The target was the ubiquitin-like domain of the Arabidopsis thaliana ubiquitin-like domain-containing CTD phosphatase: LTLTVKWNGKEYTVRICADDSVAELKRRICLLTTVLPKRQKLLYPKIGNKLSDDSLLLSSISFKPSLKMTMIGTVEDD

The starting binder was a 122-residue nanobody: QVQLQESGGGLVQAGGSLRLSCAASGTTISGKATGWYRQAPGKERELVAGITLNGRPLYADSVKGRFTISRDNAKNTVYLQMNSLKPEDTAVYYCAVFSVVGYHYYHSYDYWGQGTQVTVSS

In silico complex, binder last:
Amino acid sequence: LTLTVKWNGKEYTVRICADDSVAELKRRICLLTTVLPKRQKLLYPKIGNKLSDDSLLLSSISFKPSLKMTMIGTVEDD
Amino acid sequence: QVQLQESGGGLVQAGGSLRLSCAASGTTISGKATGWYRQAPGKERELVAGITLNGRPLYADSVKGRFTISRDNAKNTVYLQMNSLKPEDTAVYYCAVFSVVGYHYYHSYDYWGQGTQVTVSS
């Protein structure tokens, strides 16, 4: 599974397994952006708030190669 | 070409300690995100500990206070010190490095080791 994640005017290509959870996706994004998983809001077209459920498996979400995910969050100071 | 060589796994009694090492060649680990993942049979792979792109350590809640990630830039090696081991920590542990390329559109590349088995007996 390859996802494009937009954050802070940049795009990140994230490779992740479909049997990984939303929680793991947030941890991967944290490694790239330094935004802690608890500070991340993930947005994706037409899936409602499924990405707010950390336990949900990515295989249950209909990702499309032409669409991009947006992460809203700030790096924790200090 | 990039290679990640893990070492330090093995069999240990509960309460014991192990130190995993991940030696990188073909790339530098300084300035890159790195991490240790683990996967037990029948479970999802999870990030256990990582160093973010800006150098900040990150830990899974299940290992906080027991595991410590570090790196030695001179040896191009990432370490995971595992203390107070529990049978639940039994898994194959994988080292990963995440490289970011570009100025405006970043492309992340991930490199993975082959894994090292850690078995914690009661």

The site covered a helical face of the target, from E24 to L32, the strand from K10 to R15, and nearby loops. The nanobody's A33, L47, T52 and F98 gathered around target L31, its CDR2 loop reached target T34, and its CDR3 loop ran along the strand. Residues are numbered sequentially along each chain, not by an antibody scheme.

All structures and binding effects here are computed predictions, not laboratory measurements. A script chose the mutations, applying each trial to the best design so far, the current lead.

When H104V was introduced, the predicted complex with the target was about as tight as before. The CDR3 histidine had only brushed target G9, K10 and E11, whereas the valine made a backbone hydrogen bond with E11. Over in CDR2, T52 lost its packing on target C30 and N54 its packing on target T34, perhaps offsetting the gain. The starting design remained the current lead.

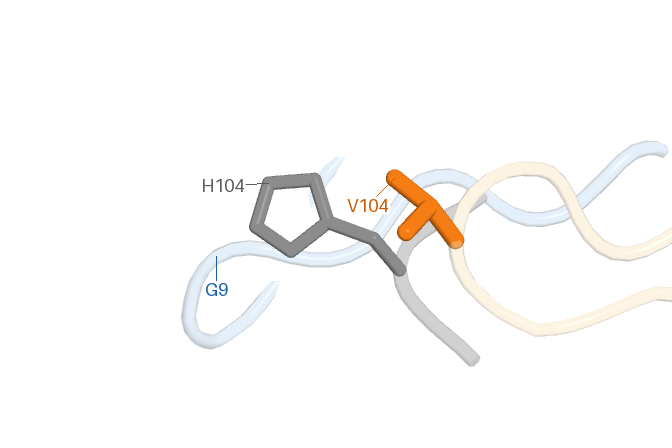
H104V near target G9, with the old side chain in gray, the new one in orange and the target in blue. The close-ups each come from a single predicted structure, whose polar contacts are dashed; some don't hold up in repeat predictions, and the text doesn't count them.

Bearing T34L+H107E, the nanobody was predicted to bind more strongly, and it became the current lead. In CDR3, E107 packed against target T13, which the histidine had only grazed. Binder position 34, in CDR1, stayed at the fringe of target L31, while binder N54 and S108 lost some packing. Closer contact with the strand may have helped, but neither mutation was tested alone.

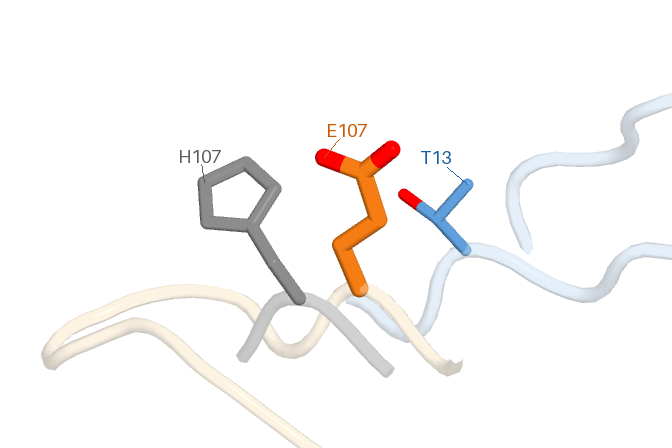
H107E beside target T13.

Given Y105F, predicted binding stayed level. Removing the hydroxyl from this CDR3 tyrosine cost its packing on target E11 and left no consistent contact, so that interaction probably contributed little. The mutation was not kept.

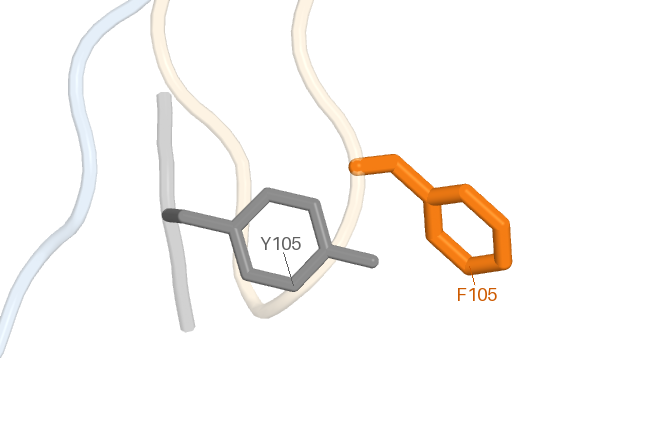
Y105F, with the old binder laid onto the new pose and no target residue near enough to draw.

The computed result for T52V+R56G was far weaker binding. In the current lead's CDR2, T52 packed on target L31 and T34 and hydrogen-bonded to the latter, while R56 bonded to the backbone of target E76 and formed a salt bridge with D78. Valine lacks threonine's hydroxyl and glycine has no side chain, so neither could supply those polar contacts. The variant had no reliable docked position, and which loss mattered more was unclear.

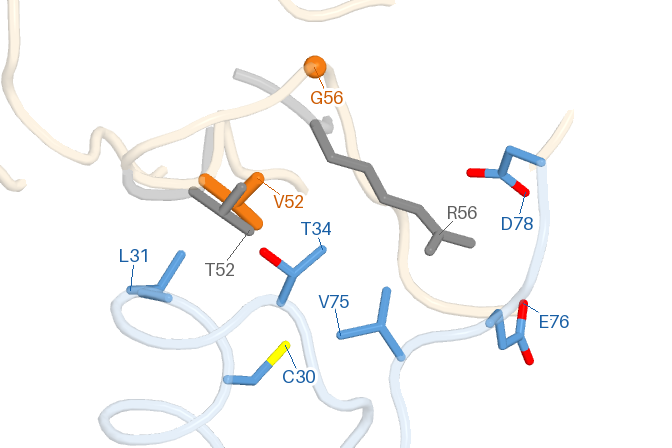
T52V+R56G with target C30, L31, T34, E76 and D78.

With I51Y+L58N introduced, the modelled complex was weaker. Both CDR2 residues had been peripheral, I51 skimming target L31 and L58 skimming target C30. Such light contacts did not explain the decline, and the variant's placement was too uncertain to interpret.

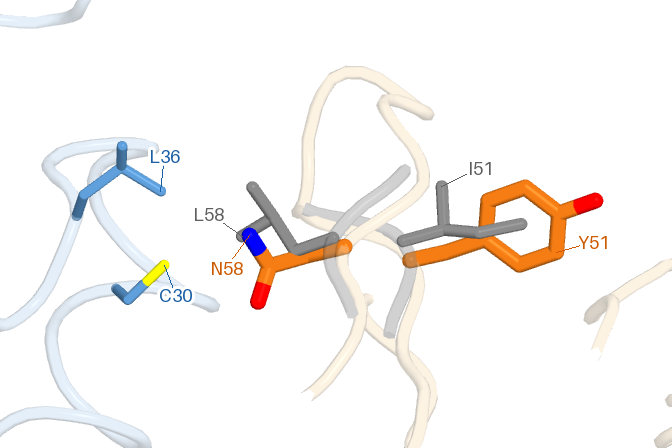
I51Y+L58N near target C30 and L36.

Carrying T52H+S108Y, the nanobody was expected to bind far less strongly. Binder T52 had fitted against target L31 and T34, and S108 in CDR3 had hydrogen-bonded to the backbone of target T13. Rings may have been too bulky for one or both spots, though no trustworthy pose emerged to confirm it.

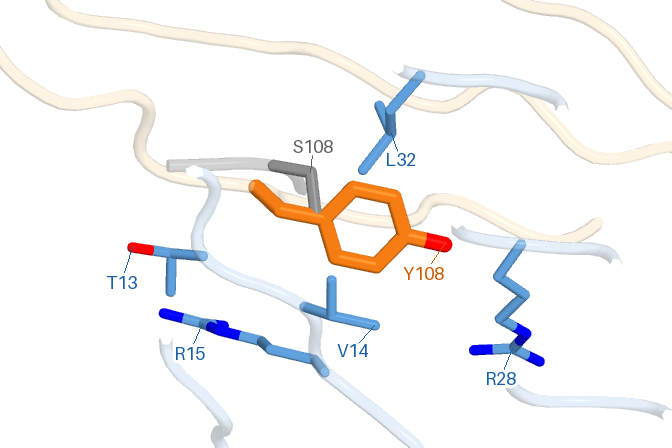
S108Y among target T13, V14, R15, R28 and L32.

Predicted binding dropped sharply with G50I+L53W. In CDR2, G50 had lain just within reach of target L31, while L53 made a backbone hydrogen bond with L31 and packed on L32. Both mutations added bulk beside the helix, suggesting crowding, but the variant could not be placed with confidence.

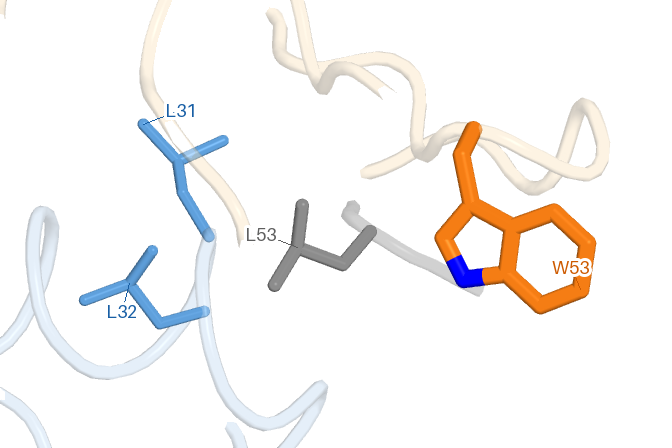
L53W with target L31 and L32, the variant laid onto the earlier design's pose.

For L53G+D110Y, the computation gave much weaker binding. Glycine removed the CDR2 side chain that rested on target L32. In CDR3, tyrosine replaced an aspartate that had only marginal contact with target R15 and R28 but complemented their positive charge. Either loss could have mattered, and there was no dependable structure to tell them apart.

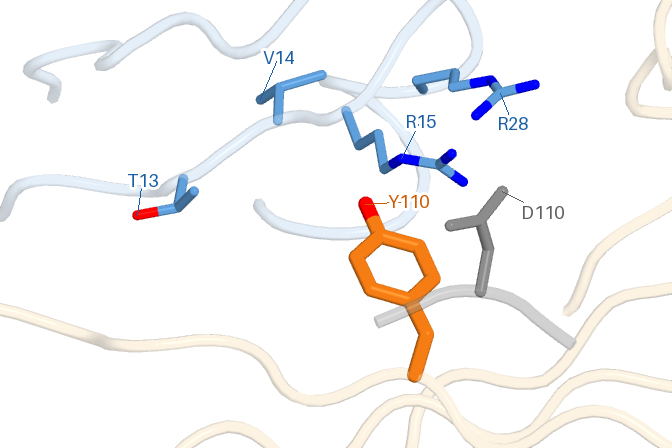
D110Y near target T13, V14, R15 and R28.

When L53W was introduced alone, the predicted complex was weaker, and its geometry uncertain. Tryptophan is hydrophobic too, but its broad, rigid ring apparently could not replace leucine against target L32. The decline was smaller than with G50I+L53W, suggesting that G50I had done harm of its own.

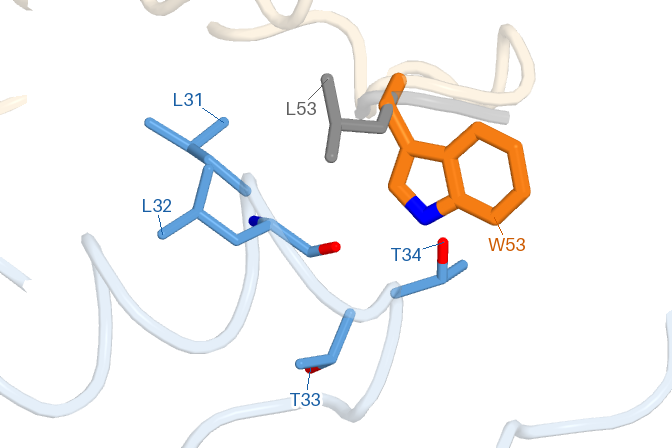
L53W beside target L31, L32, T33 and T34.

Bearing L53D+Y106E, the nanobody was computed to bind far less strongly. Binder L53 had covered target L32, while Y106 in CDR3 packed on target K10 and Y12, hydrogen-bonded to K10 and paired its backbone with E11 and T13. No convincing pose survived. Carboxylates are costly to strip of water, so they plausibly suited one or both packing sites poorly.

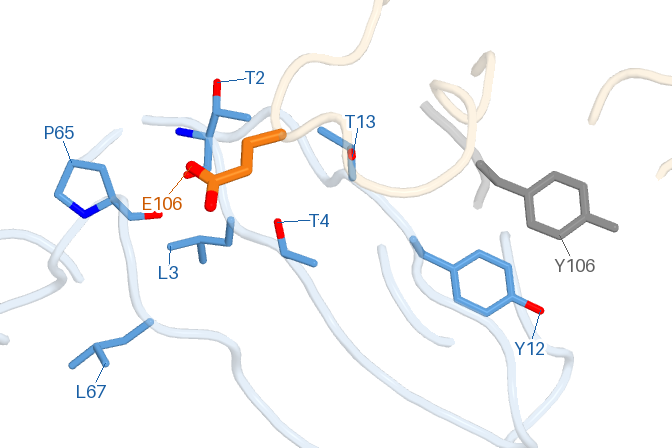
Y106E with target residues including Y12, T13, P65 and L67, the variant laid onto the earlier design's pose.

Given G50Y, modelled binding fell steeply, with no clear docking arrangement. The CDR2 glycine had hardly touched target L31, yet both trials that enlarged it fared badly. Its value may have been the room it left for the helix.

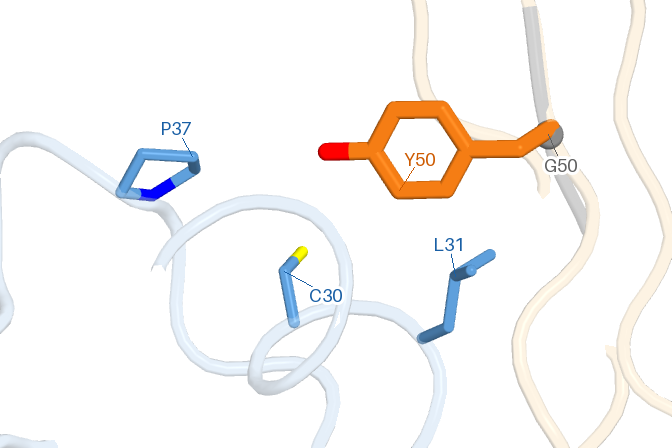
G50Y near target C30, L31 and P37.

The prediction for E107K was essentially unaltered binding. The lysine had less contact with target T13 than the glutamate did. Elsewhere, binder Y106 gained a hydrogen bond from its backbone to T13, and framework Y37 lost its bond to target R28. Charge at position 107 seemed to matter little here, and the current lead was still T34L+H107E.

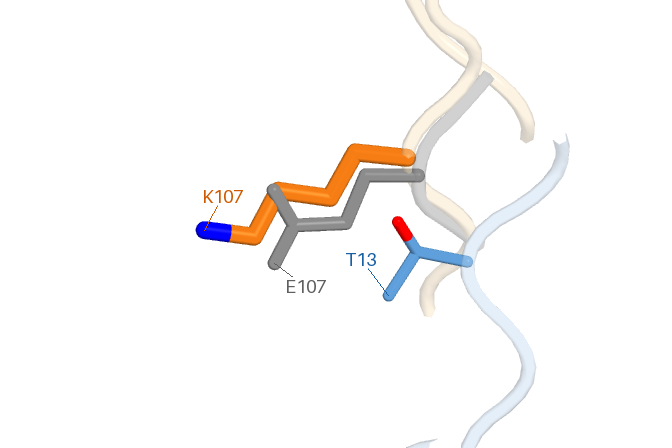
E107K beside target T13.

When S108V was introduced, the predicted complex was far tighter. The serine had hydrogen-bonded to the backbone of target T13 through both its hydroxyl and its own backbone. Valine gave up the hydroxyl but kept the backbone pairing, packed against target Y12, T13, V14 and L32, and added a bond from its backbone to R15. Binder E107 also gained a salt bridge with R15, and N54 regained its packing on target T34.

Valine favors an extended backbone, and its compact, nonpolar side chain probably filled a hydrophobic niche between the target's strand and helix. This variant became the current lead.

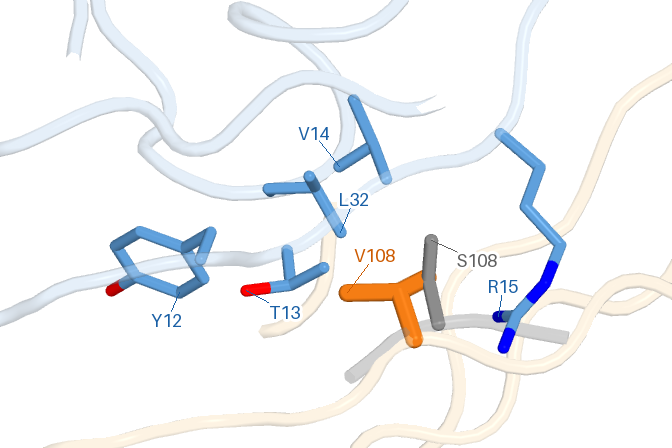
S108V among target Y12, T13, V14, R15 and L32.

With Y106F+V108L, the nanobody was predicted to bind much less strongly. F106 preserved the tyrosine's packing and backbone bonds. L108 still touched target V14 and L32 but traded packing on Y12 and T13 for R28, and new contacts elsewhere, including a salt bridge from binder D110 to target R28, did not compensate. The longer leucine looked the likelier cause, although the paired mutations left that unproven.

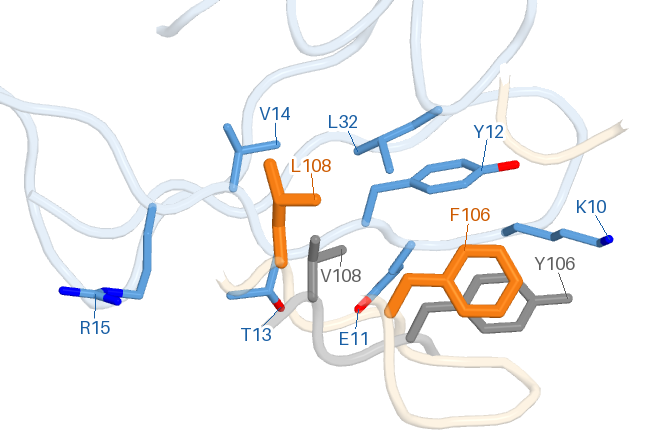
Y106F+V108L along target K10 to R15, with L32.

Computed binding dropped with E107K+V108T. K107 lost the salt bridge to target R15, though binder D110 picked one up. T108 hydrogen-bonded to the backbone of target T13, as serine had, but packed only on L32. Threonine is nearly valine's shape, and E107K had been neutral earlier, which hinted that position 108 needed to be nonpolar. However, that earlier trial had no E107 salt bridge to break, so the lysine may have shared the blame.

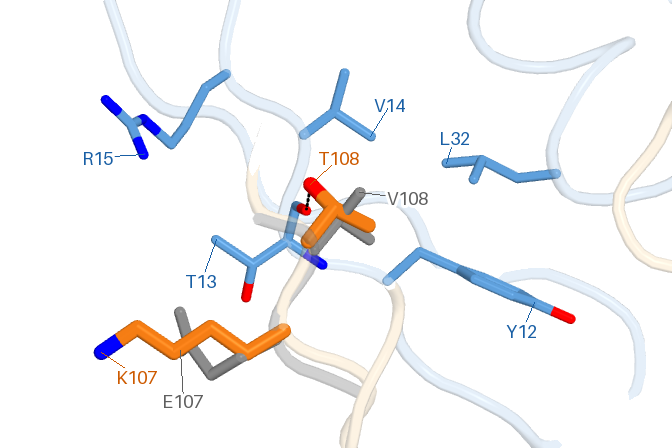
E107K+V108T with target Y12, T13, V14, R15 and L32.

For Y105S+Y106N, the computed result was about the same binding. S105 kept little contact with target E11. N106 stopped packing on target K10 but still lay against Y12, retained the backbone pairing with E11 and T13, and added a side-chain bond to the E11 backbone. Binder V100 also came to rest on Y12. The variant was not adopted, but it suggested that this stretch relied more on its backbone than on its aromatic rings.

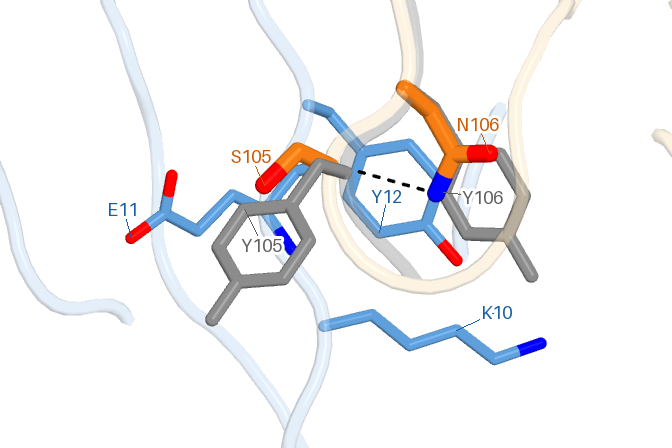
Y105S+Y106N beside target K10, E11 and Y12.

Once T52Y was introduced, the modelled complex was far weaker, with no well-defined pose. Threonine had offered both packing on target L31 and a hydrogen bond to target T34. Tyrosine also has a hydroxyl, but at the far end of a large ring. Together with the valine and histidine variants, this pointed to a need for a small side chain that can hydrogen-bond.

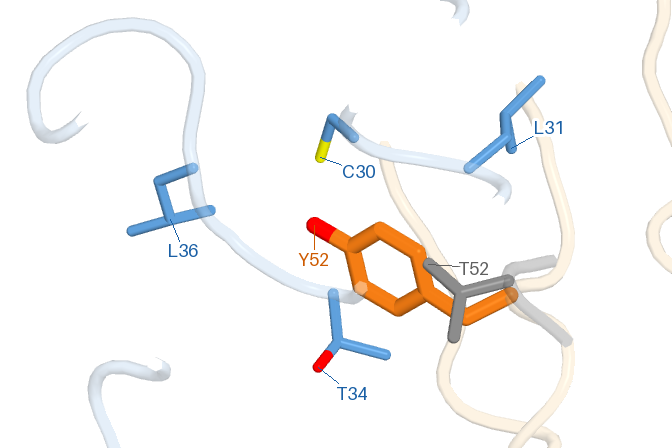
T52Y near target C30, L31, T34 and L36.

Bearing H104V+Y106L, the nanobody was predicted to bind more strongly, and it became the current lead. V104 kept the backbone bond to target E11 that histidine was by then making, and L106 kept the tyrosine's packing on target K10 and Y12 along with its backbone pairing. Binder E107 lost its salt bridge to target R15, and V108 its packing on Y12, so the contacts did not explain the gain. H104V alone had been neutral, but in an earlier design, leaving the credit with the pair.

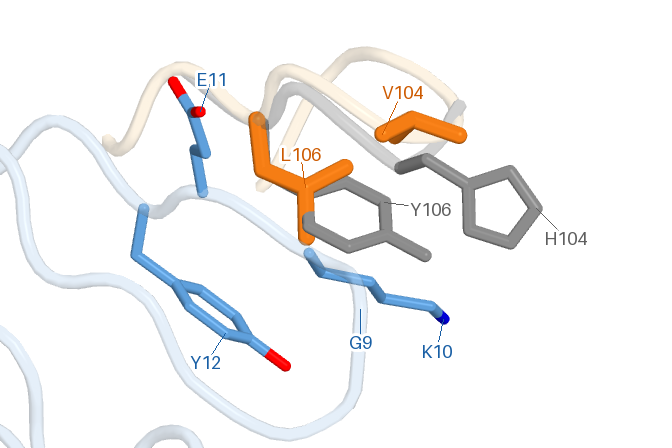
H104V+Y106L beside target G9, K10, E11 and Y12.

The best design overall carried T34L+H104V+Y106L+H107E+S108V. It was predicted to bind far more strongly than the starting nanobody, with moderate confidence in the modelled interface.

Its sequence was: QVQLQESGGGLVQAGGSLRLSCAASGTTISGKALGWYRQAPGKERELVAGITLNGRPLYADSVKGRFTISRDNAKNTVYLQMNSLKPEDTAVYYCAVFSVVGYVYLEVYDYWGQGTQVTVSS

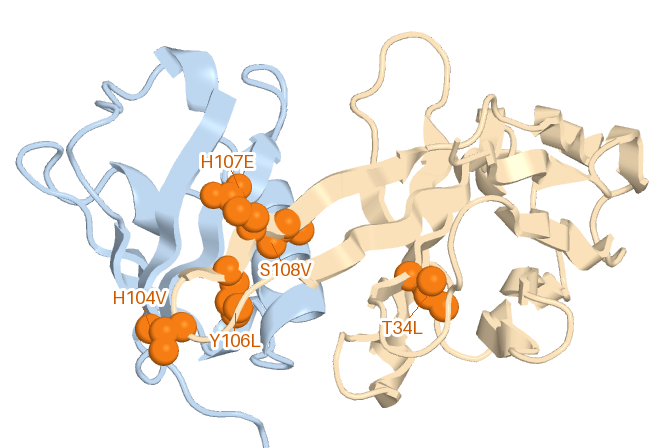
The whole final complex, with the target in pale blue, the binder in pale orange and side chains that differ from the start as orange spheres.

Against this target, the predictions favored a binder that held both the strand and the helix. Along the strand, that meant backbone pairing from binder positions 104, 106 and 108 to target E11 and T13. The clearest side-chain preference was a compact, nonpolar valine at 108, against target V14 and L32; variants with longer or more polar residues there did worse. Positions 104 to 107 were more forgiving, with V104 and L106 favored together and no apparent need for an aromatic ring at 105 or 106.

At the helix, the predictions favored keeping CDR2 intact: glycine at 50 for room, threonine at 52 for target L31 and T34, leucine at 53 for target L32, and possibly arginine at 56 for target E76 and D78. Binder A33, Y37, L47 and F98 also held the helix, and R45 paired with target D20, though none was varied. The main things to avoid were added bulk at binder positions 50, 52 and 53 and, on the less direct evidence of paired mutations, removing CDR2's contacting side chains or putting a negative charge against target L32.